# Mutating a nanobody against MutH

The target is the DNA mismatch repair protein MutH from Buchnera aphidicola.

Target sequence: MCVFCEKKLFMHAIGLSGYSIREIVSSLDQPVSNSLVRNKGFVGKILELILGVNVLHGYKCIDFPSLGIELKSIPINSSGYPLEPTFICNIPLKNNSLNITWNNSYFYRKIKKILWIPIIGNRVVSFLDKIVGEAFIWTMSSVQEKILKKDWEEFMDLIIIGKVEYISSKHGQVLQVKKKCKNKHVCIKFINYNGCVKFTNPRAFYFRKSFTWSLLNLSK

Starting nanobody (both chains numbered sequentially): QVQLVESGGGLVQAGGSLRLSCAVSGRTKRLVRFGWFRQAPGKEREFVAGINQMFRETYVADSAKGRFTISRDNAKNSVYLQMDSLKPEDTALYYCAASSKASISGLIDEGKYAYWGQGTQVTVSS

The two are predicted to dock like this:
Amino acid sequence: MCVFCEKKLFMHAIGLSGYSIREIVSSLDQPVSNSLVRNKGFVGKILELILGVNVLHGYKCIDFPSLGIELKSIPINSSGYPLEPTFICNIPLKNNSLNITWNNSYFYRKIKKILWIPIIGNRVVSFLDKIVGEAFIWTMSSVQEKILKKDWEEFMDLIIIGKVEYISSKHGQVLQVKKKCKNKHVCIKFINYNGCVKFTNPRAFYFRKSFTWSLLNLSK
Amino acid sequence: QVQLVESGGGLVQAGGSLRLSCAVSGRTKRLVRFGWFRQAPGKEREFVAGINQMFRETYVADSAKGRFTISRDNAKNSVYLQMDSLKPEDTALYYCAASSKASISGLIDEGKYAYWGQGTQVTVSS
Repeated sequence: MCVFCEKKLFMHAIGLSGYSIREIVSSLDQPVSNSLVRNKGFVGKILELILGVNVLHGYKCIDFPSLGIELKSIPINSSGYPLEPTFICNIPLKNNSLNITWNNSYFYRKIKKILWIPIIGNRVVSFLDKIVGEAFIWTMSSVQEKILKKDWEEFMDLIIIGKVEYISSKHGQVLQVKKKCKNKHVCIKFINYNGCVKFTNPRAFYFRKSFTWSLLNLSK
Repeated sequence: QVQLVESGGGLVQAGGSLRLSCAVSGRTKRLVRFGWFRQAPGKEREFVAGINQMFRETYVADSAKGRFTISRDNAKNSVYLQMDSLKPEDTALYYCAASSKASISGLIDEGKYAYWGQGTQVTVSS
């Protein structure tokens, strides 16, 4: 229990600074399977294991439920810039409840408090040779919440009226909605703006690279 | 490949102080957990103090709490045990130990350490 208190978790995450993923894997009491090494979520899983985090089946649950904090890694280059937009959470297109508000949304719960862990290494660097950077805890400022809420409401309005296929990279100031496809053939059912049942790819919320970059700069 | 060499032991009067050093050499980059253990004549080896460098956690056994301090100097590849307010019951052979595993719970368990020094004698006279 006391190992997982927020302050202790944060200090342990700071302690990972400068270690390679290879060194962290080698420091685990139990060996890591080779199939896990090839998983896109590998770094996140390793960080959860070394920090002693119980991973719940994560849809609608935050990581670290006893602490109310989400663990997120940020791939960055040697100059400190994010390599890609930051994945936040999947968007449930099947549930078109008109009663979903910002404060009760899954998205809001997923970003309410985040322990960010930068992962340093250009795209050519093997996952195992990437280096853990300095962790920081983040909660939204009043200004950040206002912008994120506005973007979220804009996207949810389009989704609720059945216009998810009309979302483009031009929507959202700091937030993006993108196809979340491990398999291009994954299709989910939704009702379009004409009331017709259609199929589309799963969608997810992402932070734009520039927004994630601003979070990294403010933590300095 | 990993070598631990303790030094700094000796004879000291009760109430005095000693600083034990553990020089760590070889493939040291992966070592993250260091411990001091001691064995008095006729007794089993017991944990004294430990440091987990990755998580910056230290722990001192109750018998030495408030009197002993463990530290690490990465530049010198050394681990230290500062022993103050020494008592005759602190008389023992003191061992340095190391591990590449980062678990905090393994800090006090001698079975969780892969590398050991030969020991340095500490004798506290009354």

All structures and outcomes here are computed, and none is measured experimentally.

## Round 1: p.Lys101Glu + p.Ile104Gln

Q: Briefly, how do these CDR3 mutations change predicted binding?

A: They erode it severely, leaving no reliable pose. Binder Lys101 originally lies against target Ser27 and hydrogen-bonds to the Ser26 and Leu28 backbone, while binder Ile104 only grazes target His12. Glutamate cannot donate those bonds, a plausible cause. The starting design remains the parent sequence.

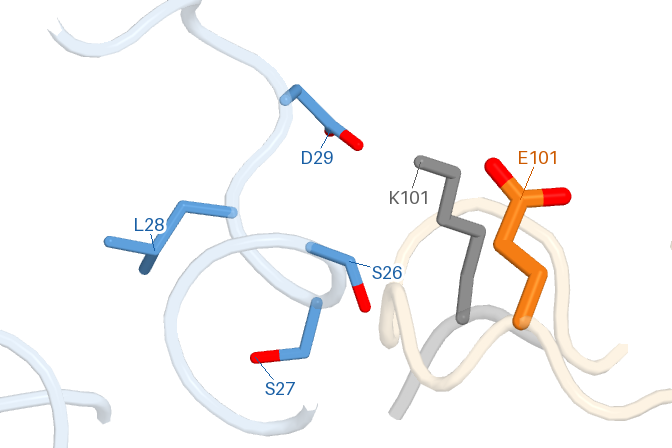
p.Lys101Glu beside target Ser26, Ser27, Leu28 and Asp29, with the old side chain gray, the new one orange and target residues blue. In every panel, a dashed line is a polar contact in that particular model; only those that persist from model to model count as bonds in the text.

## Round 2: p.Ser100Leu + p.Lys101Tyr

Q: Is this CDR3 pair likely to hurt the interaction?

A: Yes, badly, and no convincing complex emerges. Binder Ser100 only brushes target Ser26 and Ser27, so leucine may crowd them, while tyrosine lacks the flexible, charged tip of Lys101. Both are discarded.

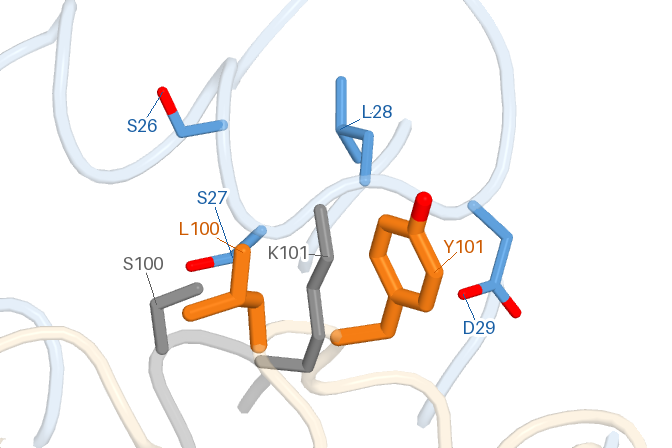
p.Ser100Leu + p.Lys101Tyr near target Ser26, Ser27, Leu28 and Asp29.

## Round 3: p.Val32Leu + p.Phe55Leu

Q: True or false: this variant and the parent sequence are predicted to bind about equally.

A: False; the variant is predicted to bind better and becomes the parent sequence. In CDR1, Leu32 keeps valine's contact with target Tyr19. In CDR2, Leu55 holds target His12 and Leu16 but gives up Ile50. Binder Met54 gains target Ile24 and Ser27, and binder Arg56 gains Gly15, although Lys101 loses its bond to target Leu28. Removing the ring may let CDR2 settle closer, but neither mutation is tested alone.

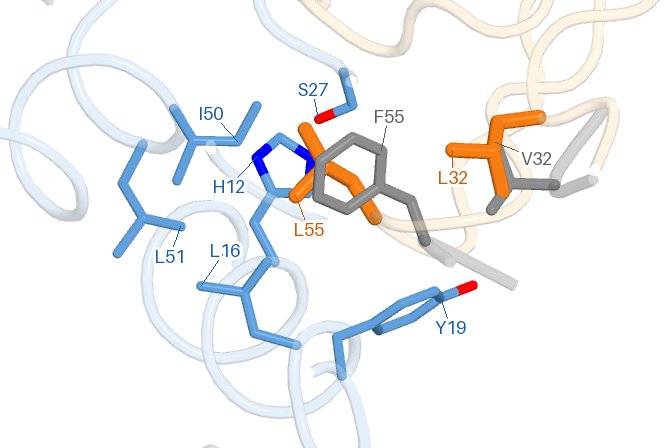
p.Val32Leu + p.Phe55Leu with target His12, Leu16, Tyr19 and Ile50.

## Round 4: p.Met54Tyr + p.Leu55Asn

Q: What happens to binding with these CDR2 mutations?

A: It likely falls sharply, and the pose becomes uncertain. In the parent sequence, Met54 nestles among target Leu16, Tyr19, Ile24, Ser27 and Ile50, with Leu55 against His12 and Leu16. A rigid ring and a polar amide probably suit this largely hydrophobic patch poorly. Neither is kept.

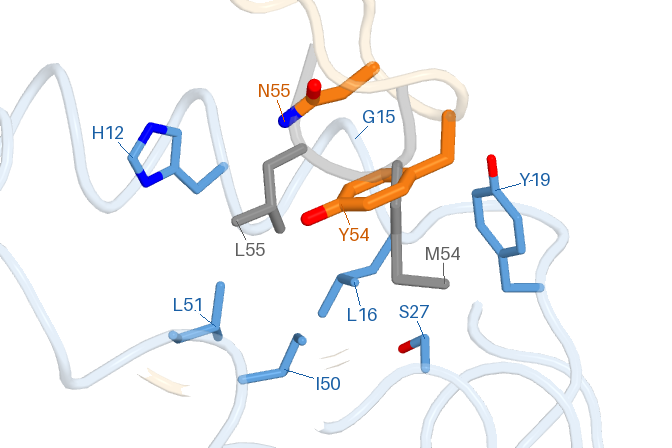
p.Met54Tyr + p.Leu55Asn, overlaid on the parent's pose, near target His12, Leu16, Tyr19 and Ile50.

## Round 5: p.Arg56Met + p.Ser103His

Q: Is this pair harmful or helpful to the complex?

A: Very harmful, by prediction, so it is dropped. Binder Met56 touches target Gly15 just as arginine does. In CDR3, Ser103 hydrogen-bonds to both the backbone and side chain of target Asp29, whereas His103 bonds to the backbone of target Leu49 and Gly52. Histidine may be too large for serine's niche.

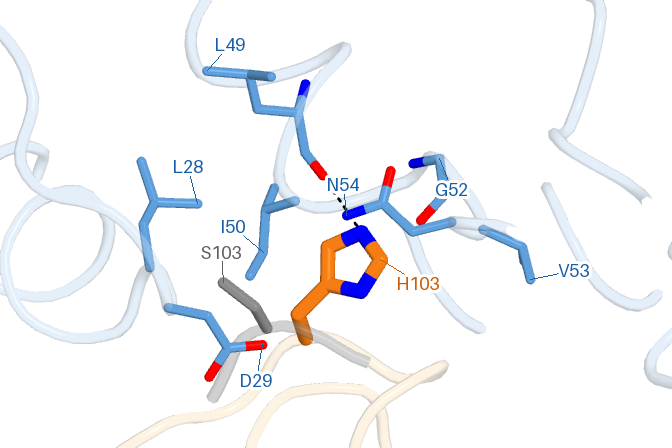
p.Ser103His with target Asp29, Leu49 and Gly52.

## Round 6: p.Met54Gln + p.Lys101Asp

Q: What do these mutations do to predicted binding?

A: They weaken it greatly, and no dependable pose remains. Glutamine brings a polar group to the binder's hydrophobic Met54 site. Aspartate removes the Lys101 bond to target Ser26 and may repel target Asp29. Either could be responsible, and the parent sequence stands.

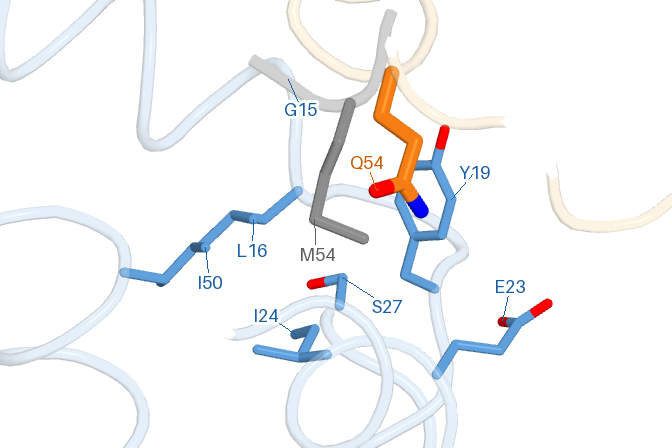
p.Met54Gln, overlaid on the parent's pose, among target Leu16, Tyr19, Ile24 and Ile50.

## Round 7: p.Ser100Ala + p.Ser103Leu

Q: Could you say whether these CDR3 mutations are likely to hurt the interaction?

A: Yes, they likely do, and are set aside. Binder Ala100 skims target Ser27 much as serine does. Leu103 rests against target Leu28, Asp29 and Ile50 but forfeits serine's hydrogen bonds to Asp29. Binder Lys101 regains its bond to target Leu28, yet the new contacts apparently do not compensate.

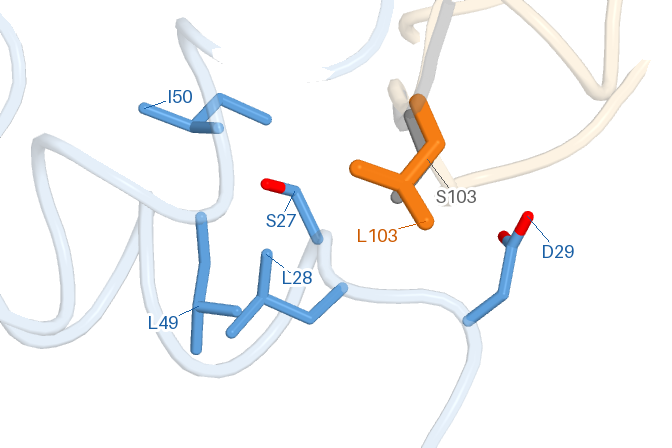
p.Ser103Leu beside target Leu28, Asp29 and Ile50.

## Round 8: p.Arg56Tyr + p.Ile108Met

Q: This variant should bind about as well as the parent sequence. True or false?

A: False; it is predicted to bind worse and is not kept. Binder Tyr56 preserves the contact with target Gly15, but Met108 in CDR3 loses isoleucine's hold on target Leu56. Binder Met54 also leaves target Ser27, while Ile104 gains His12. The lost packing may outweigh that gain.

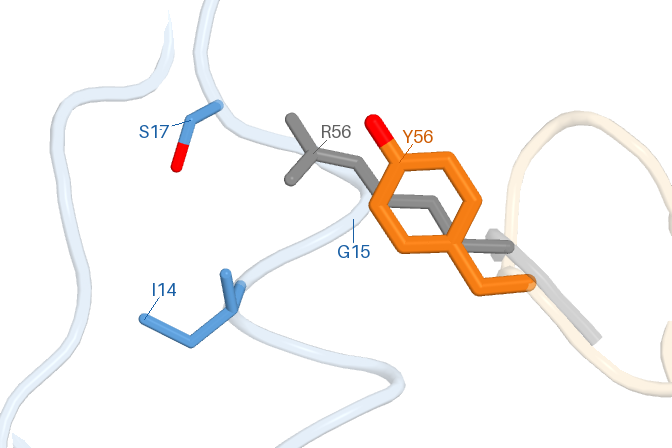
p.Arg56Tyr next to target Ile14, Gly15 and Ser17.

## Round 9: p.Leu55Val + p.Arg56Asn

Q: How does binding respond to this CDR2 pair?

A: It likely goes down, so the parent sequence stays. Binder Val55 keeps target His12 but misses Leu16, Asn56 hardly reaches Gly15, and Leu32 loses Tyr19. Binder Glu57 and Ile104 gain packing on target His12, and Ile104 on Leu51 too, but the shorter side chains seem to leave the patch underfilled.

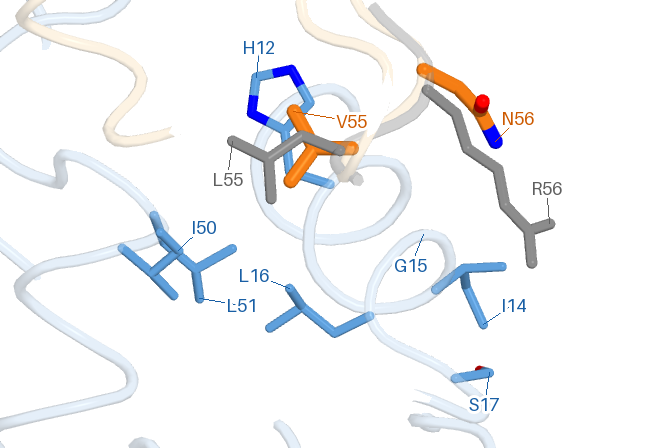
p.Leu55Val + p.Arg56Asn with target His12, Gly15 and Leu16.

## Round 10: p.Gly106Lys + p.Leu107Lys

Q: Do these CDR3 mutations harm or help the complex?

A: They are predicted to harm it severely, with no trustworthy pose. Binder Gly106 has no lasting target contact but may allow the loop to turn, while Leu107 leans on target Leu56. Two lysines could disrupt both roles. They are discarded.

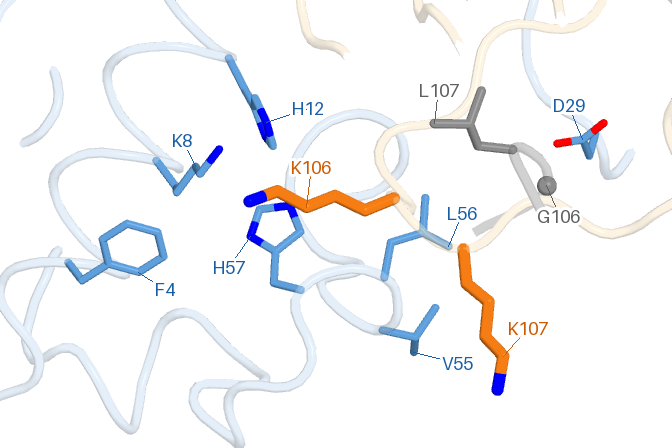
p.Gly106Lys + p.Leu107Lys, overlaid on the parent's pose, near target Val55, Leu56 and His57.

## Round 11: p.Ser105Gly + p.Gly111Asn

Q: Briefly, how does this CDR3 pair alter predicted binding?

A: It boosts it, giving a new parent sequence. Binder position 105 shifts from grazing target Val55 and Leu56 to grazing Tyr59, and position 111 stays without steady contact. Binder Ile104 gains target His12, and Lys112 gains Asp29. However, binder Glu57 loses its salt bridge to target Lys8 and its hydrogen bond to His12, and Ser103 loses its bond to the Asp29 side chain. These contacts do not readily explain the gain; a changed loop shape might.

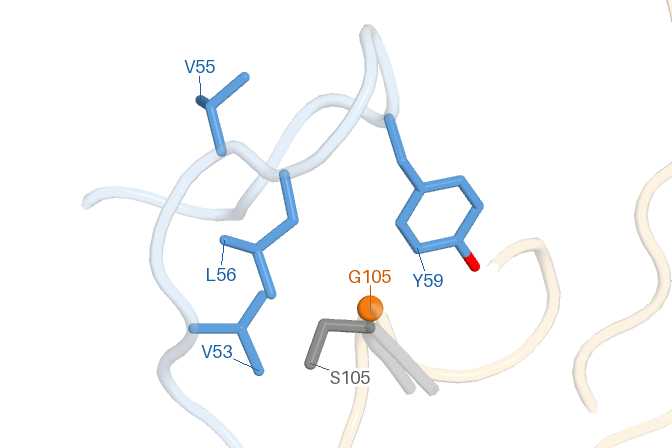
p.Ser105Gly near target Val55, Leu56 and Tyr59.

## Round 12: p.Met54Ile + p.Ile104Pro

Q: Would you expect these mutations to hurt the interaction?

A: Yes, the predicted loss is large, and both are dropped. Binder Ile54 retains only target Tyr19 from methionine's cluster, Pro104 trades target His12 for Ile50, and Leu55 loses Leu16. New bonds from binder Arg56 to the target Gly15 and Ser17 backbone do not rescue the design. Branched isoleucine probably cannot reach where methionine does, and proline may constrain CDR3.

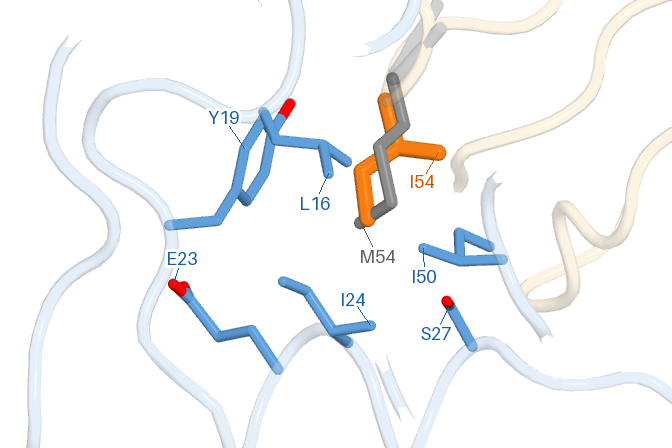
p.Met54Ile with target Leu16, Tyr19, Ile24 and Ile50.

## Round 13: p.Arg56Val + p.Lys101His

Q: True or false: predicted binding here roughly matches that of the parent sequence.

A: False; it is predicted to be far worse, without a credible pose. Valine shortens the binder side chain resting on target Gly15. Histidine probably cannot reproduce lysine's reach past target Ser27 and Asp29 to the Ser26 backbone. Neither is kept.

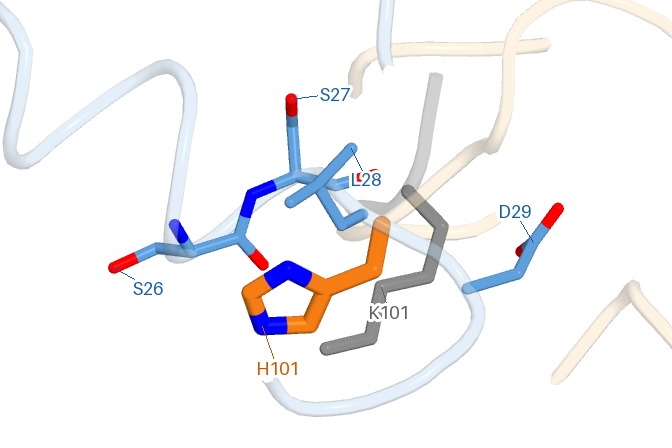
p.Lys101His, overlaid on the parent's pose, beside target Ser26, Ser27 and Asp29.

## Round 14: p.Ile104Glu + p.Gly106Asn

Q: What becomes of binding in this CDR3 variant?

A: It likely drops steeply, so the parent sequence stays. Binder Glu104 leaves target His12 and just touches Asp29, while Asn106, like glycine, makes no stable contact. Binder Ser103 shifts to target Ser27 and Leu28, Arg33 loses its salt bridge to Asp29, and Leu55 loses Leu16. Repulsion between the acids, or loss of glycine's flexibility, may be responsible.

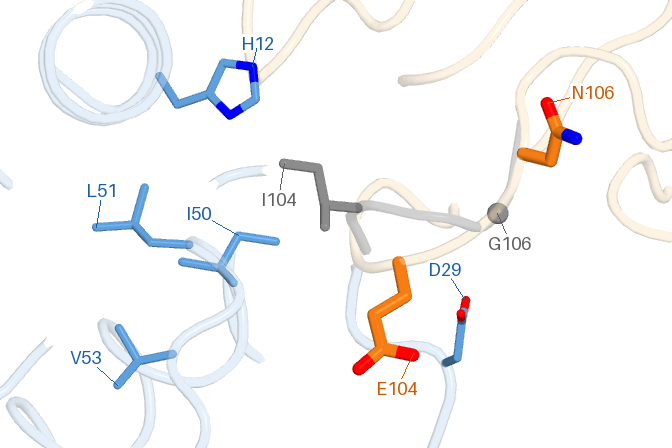
p.Ile104Glu + p.Gly106Asn with target His12, Asp29 and Ile50.

## Round 15: p.Tyr59Val + p.Ile104Asn

Q: Are these mutations harmful or helpful to the complex?

A: Helpful, by prediction, and both are kept. Binder position 59 in CDR2 has no steady target contact before or after. Asn104 exchanges isoleucine's packing on target His12 for a backbone-to-backbone hydrogen bond with Ile50, a bond to the Leu51 backbone and packing on Leu51. A short, neutral amide seems suited to these backbone groups, though Val59 may contribute indirectly.

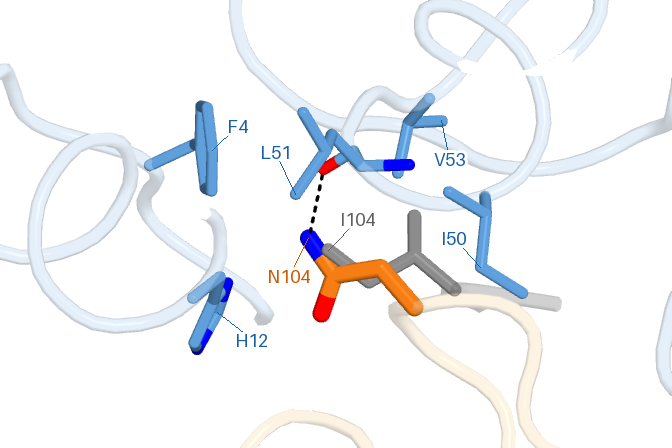
p.Ile104Asn beside target His12, Ile50 and Leu51.

## The final design

The best design carries p.Val32Leu + p.Phe55Leu + p.Tyr59Val + p.Ile104Asn + p.Ser105Gly + p.Gly111Asn. It is predicted to bind far better than the starting nanobody, with a confidently modelled interface.

Final sequence: QVQLVESGGGLVQAGGSLRLSCAVSGRTKRLLRFGWFRQAPGKEREFVAGINQMLRETVVADSAKGRFTISRDNAKNSVYLQMDSLKPEDTALYYCAASSKASNGGLIDENKYAYWGQGTQVTVSS

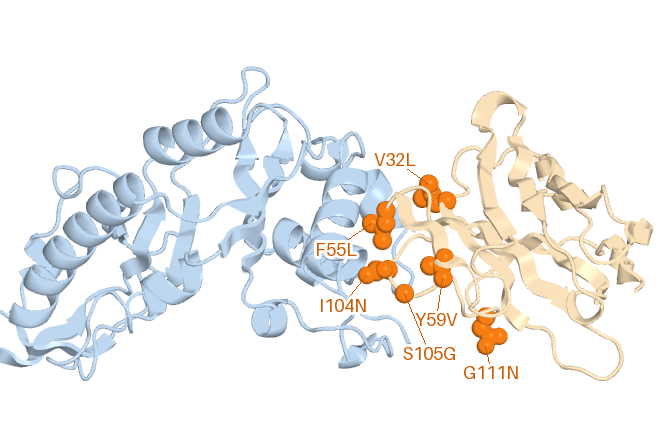
The whole final complex, with the target pale blue, the binder pale orange and side chains that differ from the start as orange spheres.

## What this target wants from a binder

Because mutations come in pairs, preferences at single positions are inferences. In CDR2, the predictions favor flexible, hydrophobic Met54 against target Leu16, Tyr19, Ile24 and Ile50, and medium-sized Leu55 against His12 and Leu16. They also favor retaining binder Arg56 over target Gly15.

In CDR3, they favor hydrogen bonds to the target's backbone: long, positive Lys101 to Ser26, the Ala102 backbone to Ser27, small Ser103 to Asp29, and neutral Asn104 to Ile50 and Leu51. In CDR1, Arg30 and Arg33 form modelled salt bridges with target Glu23 and Asp29.

The predictions argue against acids near target Asp29, against polar, aromatic or branched replacements for binder Met54, and against bulk at binder position 103. Every variant that replaces binder Lys101 or Gly106 also fares far worse, so both are best left in place.